The target is a DUF3870 domain-containing protein from Clostridia.

Target sequence: MGKVHDLTGVQILNYDKNTIYVTGLAKTSKTDPISDIFSTFFVGVMVNSTDNKIIDFTCNTVSQKTSSFIESIIVGYNLLEDMDEIVSQIERRFLGTAQKALIVALKDAQNKYKMFKESGISS

Starting antibody Fv, with VH and VL each numbered sequentially: VH: EVQLVQSGAEVKKPGESLKISCKGSGYTSTIHRIGWVRQMPGKGLEWMGLIRFYDGRTEYSPSFQGQVTISADKSITTAYLQWSSLKASDTAMYYCARGIFSPHPDDLSWGQGTLVTVSS VL: DIVMTQTPLSSPVTLGQPASISCRSSQSLLYKRGRYQLSWLQQRPGQPPRLLIYEASNRASGVPDRFSGSGAGTDFTLKISRVEAEDVGVYYCMQNLHSPYTFGGGTKVEIK

Backbone model:
């Protein structure tokens, strides 16, 4: 969150120094619609390293609405501790051929973030 | 639909141990965490802590850390709240809840409450 | 710890008249893009709490449209446009942005 609670109620969103951008990848099937466009499904997850909560999300999709929808259901979860709830939300609310790829990519991002935390670079 | 069913009311003496339960039924695969809330007689609500069924991790309010133990048995979708030595000040209604302690509380359930009375 | 302060402590209201309950947090409850981790609960006499409003302004399933939530930042309001007999009880605000999760002290709504 940015530093300003302005007088008009407008939030100024800045990524602070504790924000970590972590990526995750999954291979897609050649028979999936997403595989016809991309051979690898990619997610980008922005995490506050002080509480490990997801604050933003992106993925390689042809539709910004798809990325925005996934963001709307996963932001606020703890990337380290809440994967079961994240998976449950995706399984119930993100139907289609890319569902499994999304879950695999998010678990890959979690693993990379675990390695970052275990390296001692952050608190 | 998900329901949370708590164990029955308890009357205890100071120094006794107690373990109360909160069992989920219905679509229990959607129960990921259970939180406990205390309500002392005539008072407001206090969050005590929660447990995650996935890995059994607990989170406690600082006011309750070391005072109670939260545990779970995920094979029966049941959370527990436990005291090793009850005090008169533990007299309260205890609720379990799901959903409300999630960033997306779209599937909220409360248990019916367990009244615990501790008197000499 | 995020302190939640509710006013008034008691709100006696004539049937059919509006009621307004204020909740103030010690720090912003902003979470993302205008979304606030602020909930309103209703506890009728002898019953467990139930969710009325989540994310400051969204009515939970089955909650009548006479209940509305508003606010931003640190200041939030629950309004009941026309109080009915079944609305008697205690209303709590709650934040779940940062652990420990905390409740306001409650506002008793009663018919005078």
């Amino acid at each position: 969150m940015g530093k300003v609670h302005d007088l008009t109620g407008v939030q100024i969103l800045n990524y602070d120094k504790n924000t970590i951008y972590v990526t995750g990848l999954a291979k897609t099937s050649k028979t999936d619609p997403i595989s016809d466009i991309f051979s690898t499904f990619f997610v980008g997850v922005m995490v506050n390293s002080t509480d490990n909560k997801i604050i933003d999300f992106t993925c390689n999709t042809v539709s910004q609405k798809t990325s925005s929808f996934i963001e709307s259901i996963i932001v606020g979860y703890n990337l380290l501790e809440d994967m079961d709830e994240i998976v449950s939300q995706i399984e119930r609310r993100f139907l289609g051929t890319a569902q499994k790829a999304l879950i695999v990519a998010l678990k890959d991002a979690q693993n990379k973030y675990k390695m970052f935390k275990e390296s001692g670079i952050s608190s | 639909e998900v329901q949370l069913v708590q164990s029955g009311a308890e009357v205890k003496k100071p120094g006794e141990s107690l373990k109360i339960s909160c069992k989920g039924s219905g679509y229990t695969s959607t129960i990921h965490r259970i939180g406990w809330v205390r309500q002392m007689p005539g008072k407001g609500l206090e969050w005590m802590g929660l447990i995650r069924f996935y890995d059994g991790r607990t989170e406690y309010s600082p006011s309750f850390q070391g005072q109670v133990t939260i545990s779970a048995d995920k094979s029966i979708t049941t959370a527990y709240l436990q005291w090793s030595s009850l005090k008169a000040s533990d007299t309260a209604m205890y609720y379990c809840a799901r959903g409300i302690f999630s960033p997306h509380p779209d599937d909220l359930s409360w248990g019916q409450g367990t009244l615990v009375t501790v008197s000499s | 710890d995020i302190v939640m302060t509710q006013t008034p402590l008691s709100s006696p209201v004539t049937l059919g008249q509006p009621a307004s309950i204020s909740c103030r947090s010690s720090q912003s409850l902003l979470y993302k893009r205008g979304r606030y981790q602020l909930s309103w609960l209703q506890q009728r006499p002898g019953q467990p709490p139930r969710l009325l409003i989540y994310e400051a302004s969204n009515r939970a399933s089955g909650v009548p449209d006479r209940f509305s939530g508003s606010g931003a930042g640190t200041d939030f309001t629950l309004k009941i446009s026309r109080v009915e007999a079944e609305d008697v009880g205690v209303y709590y605000c709650m934040q779940n942005l940062h652990s420990p999760y905390t409740f306001g002290g409650g506002t008793k709504v009663e018919i005078k």

All structures and binding effects here were computed, and none was measured in an experiment.

## Design 1: VL H98->P

VL H98, in CDR-L3, only grazed target D51. With proline there, the variant was predicted to match the starting antibody, which remained the reference. Proline made no lasting contact, suggesting that the histidine had contributed little.

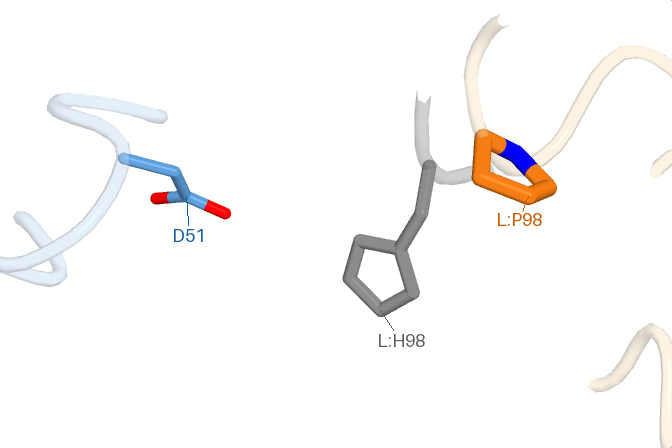
VL H98->P near target D51, with the old side chain gray, the new one orange and the target blue. In every panel, a dashed line is a polar contact in that particular model; the description keeps to bonds found in a majority of the models.

## Design 2: VH R33->L/R52->K

VH R33, in CDR-H1, formed salt bridges with target D82 and E85, while VH R52, in CDR-H2, bridged target E81 and D82. The paired swaps appeared highly detrimental to predicted binding. No reliable pose emerged. Leucine removed a charge facing acidic residues and lysine offered fewer hydrogen bonds than arginine, so either could have hurt.

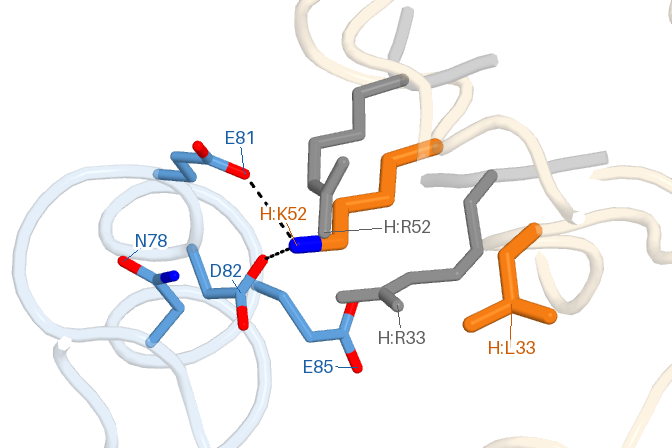
VH R33->L/R52->K with target N78, E81, D82 and E85.

## Design 3: VH R33->Y/R57->K

VH R33 paired with target D82 and E85, and VH R57, in CDR-H2, lay against target E81 in a salt bridge. With both swaps in place, the binder was predicted to fall far short of the reference. Its placement was uncertain. Tyrosine cannot replace arginine's charge, a plausible cause, although neither swap was isolated.

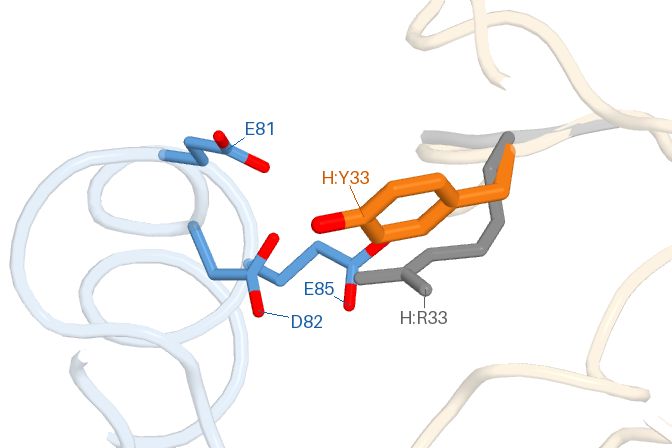
VH R33->Y laid onto the earlier pose, with target E81, D82 and E85.

## Design 4: VH R52->N/VL L30->Y

VH R52 bridged target E81 and D82, whereas VL L30, in CDR-L1, had no regular partner. With these swaps, modeled binding fell. The new contacts could not be assigned. Short, neutral asparagine probably served the acidic pair poorly, but the tyrosine may also have mattered.

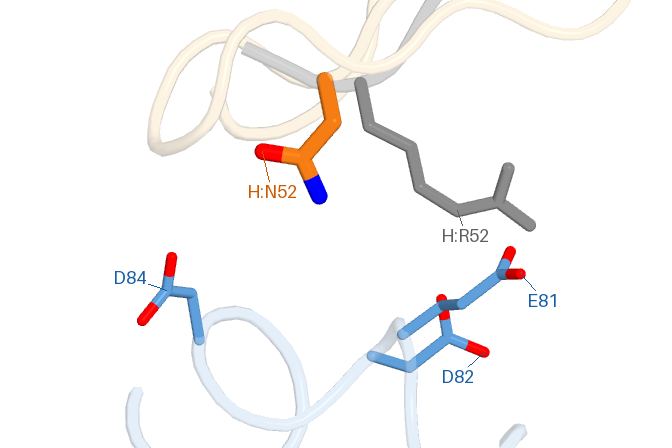
VH R52->N with target E81, D82 and D84.

## Design 5: VH R57->Y

This swap changed only VH R57, a salt-bridge partner of target E81. Once tyrosine was introduced, the computed interaction weakened. There was no dependable structure to inspect, but the result suggested that this glutamate favored a flexible cation over a neutral ring.

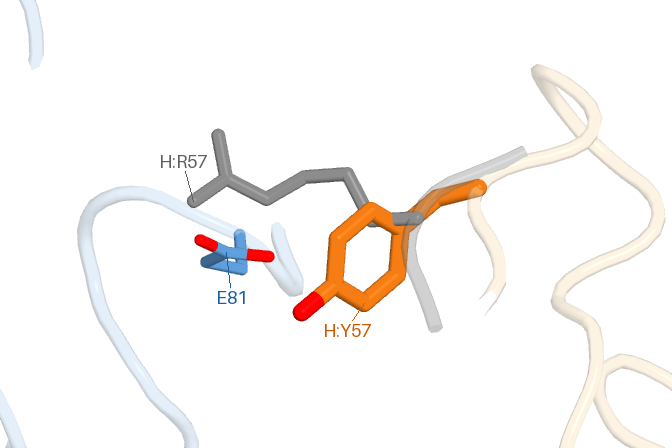
VH R57->Y beside target E81.

## Design 6: VH R57->K/D106->H

VH R57 paired with target E81, and VH D106, in CDR-H3, brushed target Q89 and R92. After both swaps, the binder was expected to hold on more loosely than the reference. The pose was unresolved. Lysine preserved its position's charge, so losing an acid near target R92 was one possible, unproven explanation.

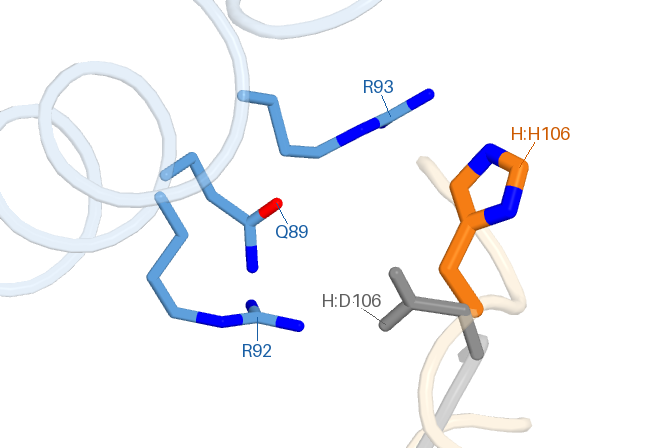
VH D106->H with target Q89, R92 and R93.

## Design 7: VL Y31->L

VL Y31, in CDR-L1, rested on target loop residues V75 and G76. With leucine there, the variant was predicted to outperform the reference by a wide margin, and it became the new reference.

Leucine kept the contact with target V75. Across the interface, VH I31 settled against target D84, E85 and S88, while VH H32 lost its packing with target E85 and its hydrogen bond to S88. A smaller aliphatic side chain probably suited the valine and let the antibody sit differently.

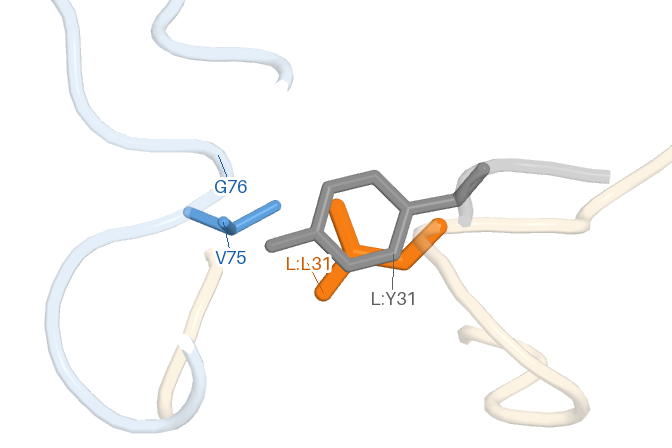
VL Y31->L with target V75 and G76.

## Design 8: VH I31->H/VL H98->D

VH I31, in CDR-H1, lay along target helix residues D84, E85 and S88, and VL H98 skimmed target D51 and K53. Together the swaps appeared inconsequential for predicted binding and were not kept.

The new histidine still touched target D84 and S88. The aspartate gained a salt bridge to target K53 but sat near the like-charged D51, so attraction and repulsion may have canceled. Several other contacts also shifted.

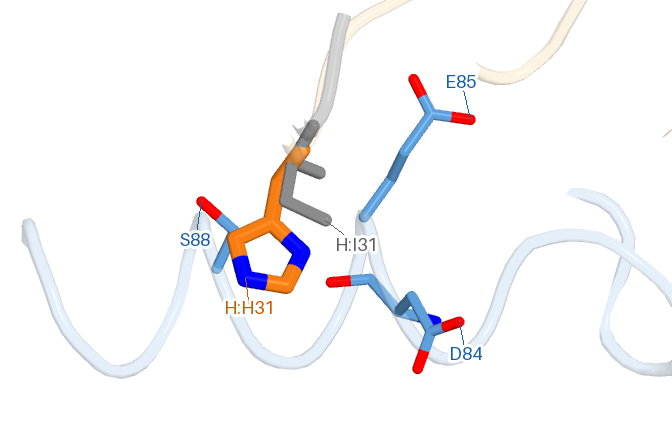
VH I31->H with target D84, E85 and S88.

## Design 9: VH R57->Y

In the reference carrying VL L31, VH R57 still formed its salt bridge with target E81. With tyrosine in place, the modeled binder greatly underperformed the reference. The ring found no stable contact, supporting the inference that this position needed a positive charge within reach of the glutamate.

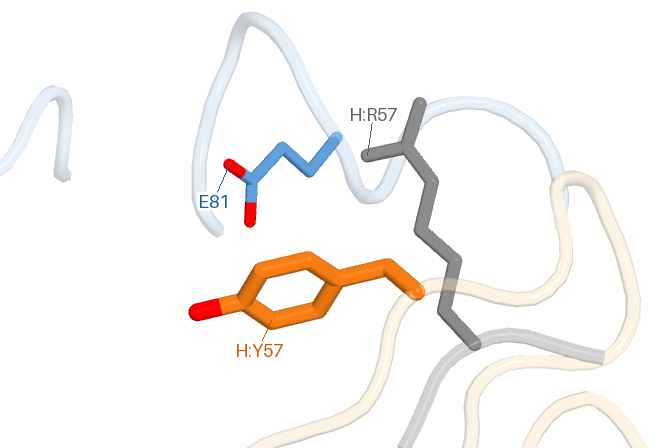
VH R57->Y with target E81.

## Design 10: VL L30->G/R33->S

In CDR-L1, VL L30 made no consistent contact, while VL R33 formed a salt bridge with target E71. With both replaced, predicted binding dropped.

Serine only grazed target E71 and S72, and glycine gained no partner. The pose shifted, with VH I31 leaving the target helix and VH H32 regaining contacts there. The lost charge, a more flexible loop, or both could have been responsible.

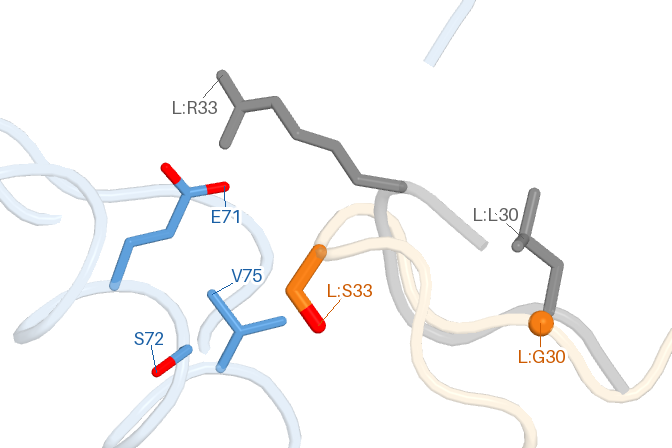
VL L30->G/R33->S with target E71, S72 and V75, the old binder laid onto the new pose.

## Design 11: VH D106->H/VL L31->Y

In this reference, VH D106 formed a salt bridge with target R92, and VL L31 touched target V75. Once the swaps were introduced, the computed interaction weakened sharply. No trustworthy pose was obtained. Restoring tyrosine reversed the favorable swap of design 7, and removing the acid may have added to the cost.

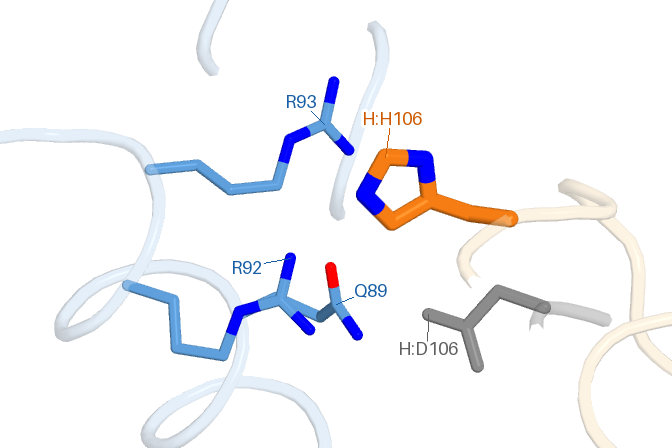
VH D106->H beside target Q89, R92 and R93.

## Design 12: VH D106->N/VL L31->D

These swaps altered the same partners of target R92 and V75. Afterward, the binder was predicted to grip far more loosely than the reference. Its contacts were uncertain. Asparagine lacked the charge for a salt bridge and aspartate was a poor chemical match for valine, but their effects could not be separated.

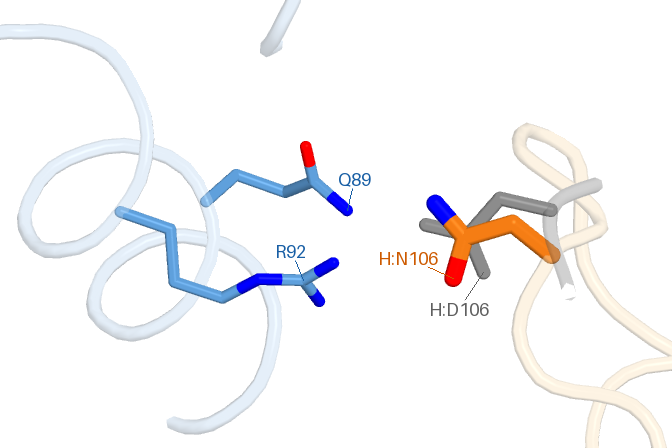
VH D106->N with target Q89 and R92.

## Design 13: VL R35->K

VL R35, in CDR-L1, donated a hydrogen bond to the backbone of target S72. The lysine variant was predicted to equal the reference and was not carried forward. Lysine made no persistent contact, so that bond was probably dispensable.

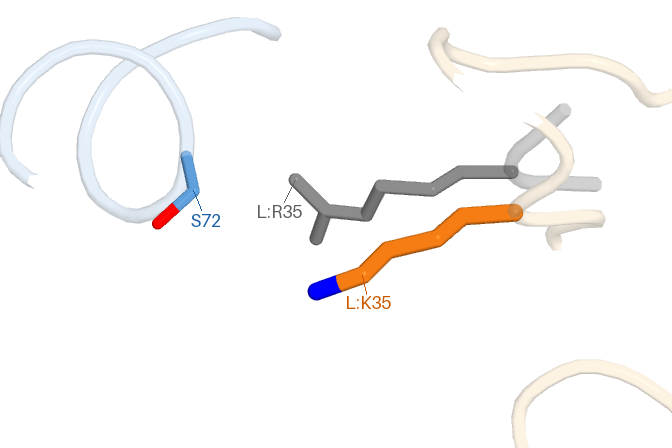
VL R35->K near target S72.

## Design 14: VH H104->I

VH H104, in CDR-H3, nestled against target I73 and Y77 and hydrogen-bonded to the backbone of target V75. The swap appeared neutral for modeled binding, and histidine stayed. Isoleucine lost the hydrogen bond but kept both packing partners and added target Q89, suggesting that filling this space mattered more than polarity.

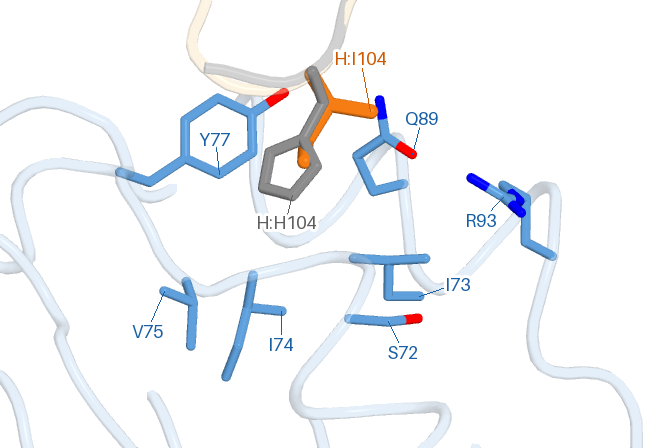
VH H104->I among target I73, V75, Y77, Q89 and their neighbors.

## Design 15: VH P103->G

VH P103, also in CDR-H3, sat against target loop residues G76 and Y77. With glycine in place, the binder was predicted to trail the reference. Both contacts disappeared. The proline ring likely supplied a packing surface and may also have stiffened its own loop.

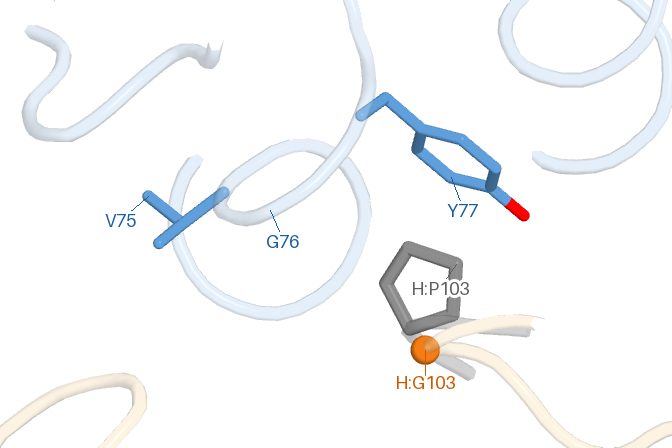
VH P103->G with target V75, G76 and Y77.

## Design 16: VH Y54->S/R57->K

In CDR-H2, VH Y54 leaned on target D84 and E85, hydrogen-bonding to the latter, and VH R57 bridged target E81. With both swaps in place, predicted binding rose, and this design became the reference.

Serine still touched target D84, and lysine retained the salt bridge. VH H32 engaged target D84 and E85 as VH I31 lost its helix contacts. The smaller serine may have allowed this rearrangement, though the gain belonged to the pair.

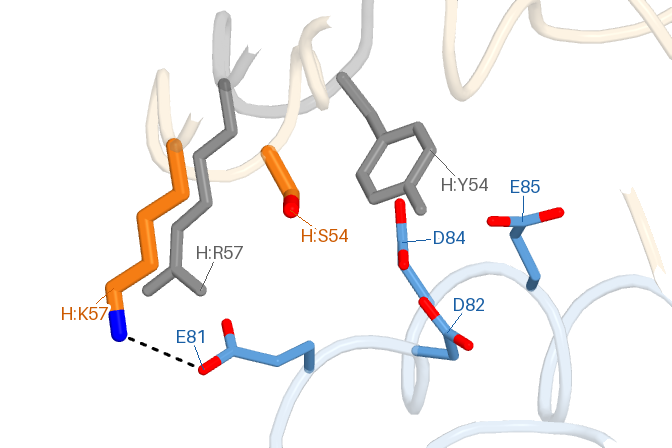
VH Y54->S/R57->K with target E81, D82, D84 and E85.

## Design 17: VH H32->Y/D55->S

VH H32, in CDR-H1, contacted target D84 and E85, with a hydrogen bond to the former. VH D55, in CDR-H2, held a negative charge close to target E81. Once both swaps were introduced, the modeled interaction strengthened, and both were kept.

Tyrosine spanned target D84, E85 and S88 and hydrogen-bonded to S88, while serine only brushed target E81. Broader helix coverage and relief of charge repulsion were both plausible contributors.

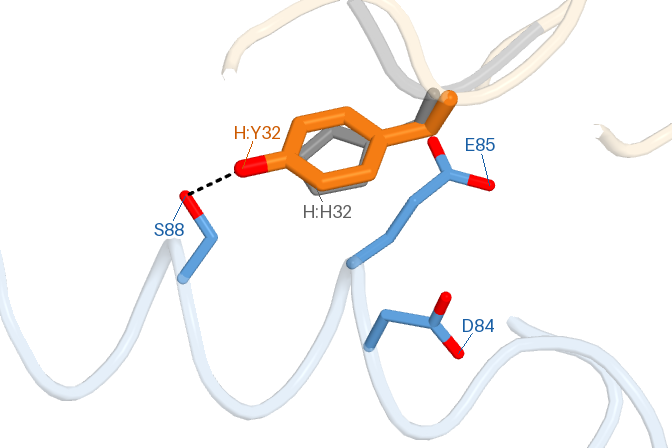
VH H32->Y with target D84, E85 and S88.

## What the predictions favored

Design 17 was the best overall, with predicted binding far better than the start. It carried VH H32->Y/Y54->S/D55->S/R57->K and VL Y31->L.

Final sequence: VH: EVQLVQSGAEVKKPGESLKISCKGSGYTSTIYRIGWVRQMPGKGLEWMGLIRFSSGKTEYSPSFQGQVTISADKSITTAYLQWSSLKASDTAMYYCARGIFSPHPDDLSWGQGTLVTVSS VL: DIVMTQTPLSSPVTLGQPASISCRSSQSLLLKRGRYQLSWLQQRPGQPPRLLIYEASNRASGVPDRFSGSGAGTDFTLKISRVEAEDVGVYYCMQNLHSPYTFGGGTKVEIK

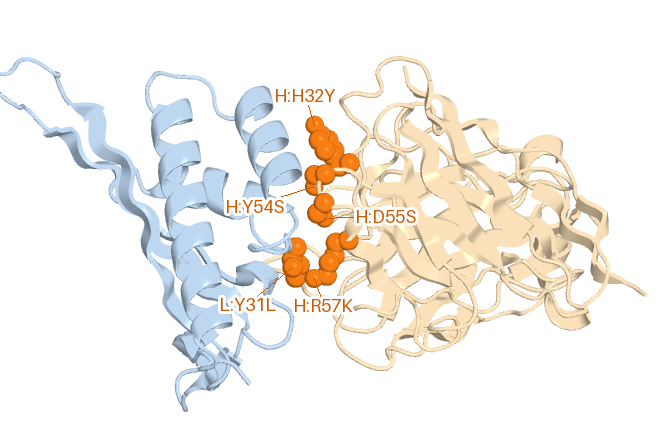
The final complex, with the target pale blue, the binder pale orange and side chains changed from the start as orange spheres.

The predictions favored positive charges facing target E81, D82 and E85: arginine at VH 33 and 52, and lysine or arginine at VH 57. Nearby, they favored tyrosine at VH 32 along the helix and small, neutral side chains at VH 54 and 55, although these came only from paired swaps.

Around target I73 to Y77, the preference was for close packing: leucine at VL 31, proline at VH 103, and histidine or isoleucine at VH 104. VL K32 added salt bridges to target D56 and E71, while VL 35 and 98 tolerated the changes tried.

The models argued against tyrosine at VL 31 or VH 57 and glycine at VH 103. Less directly, paired swaps cautioned against an acid at VL 31 and against removing the charge from VH R33, VH R52, VH D106 or VL R33.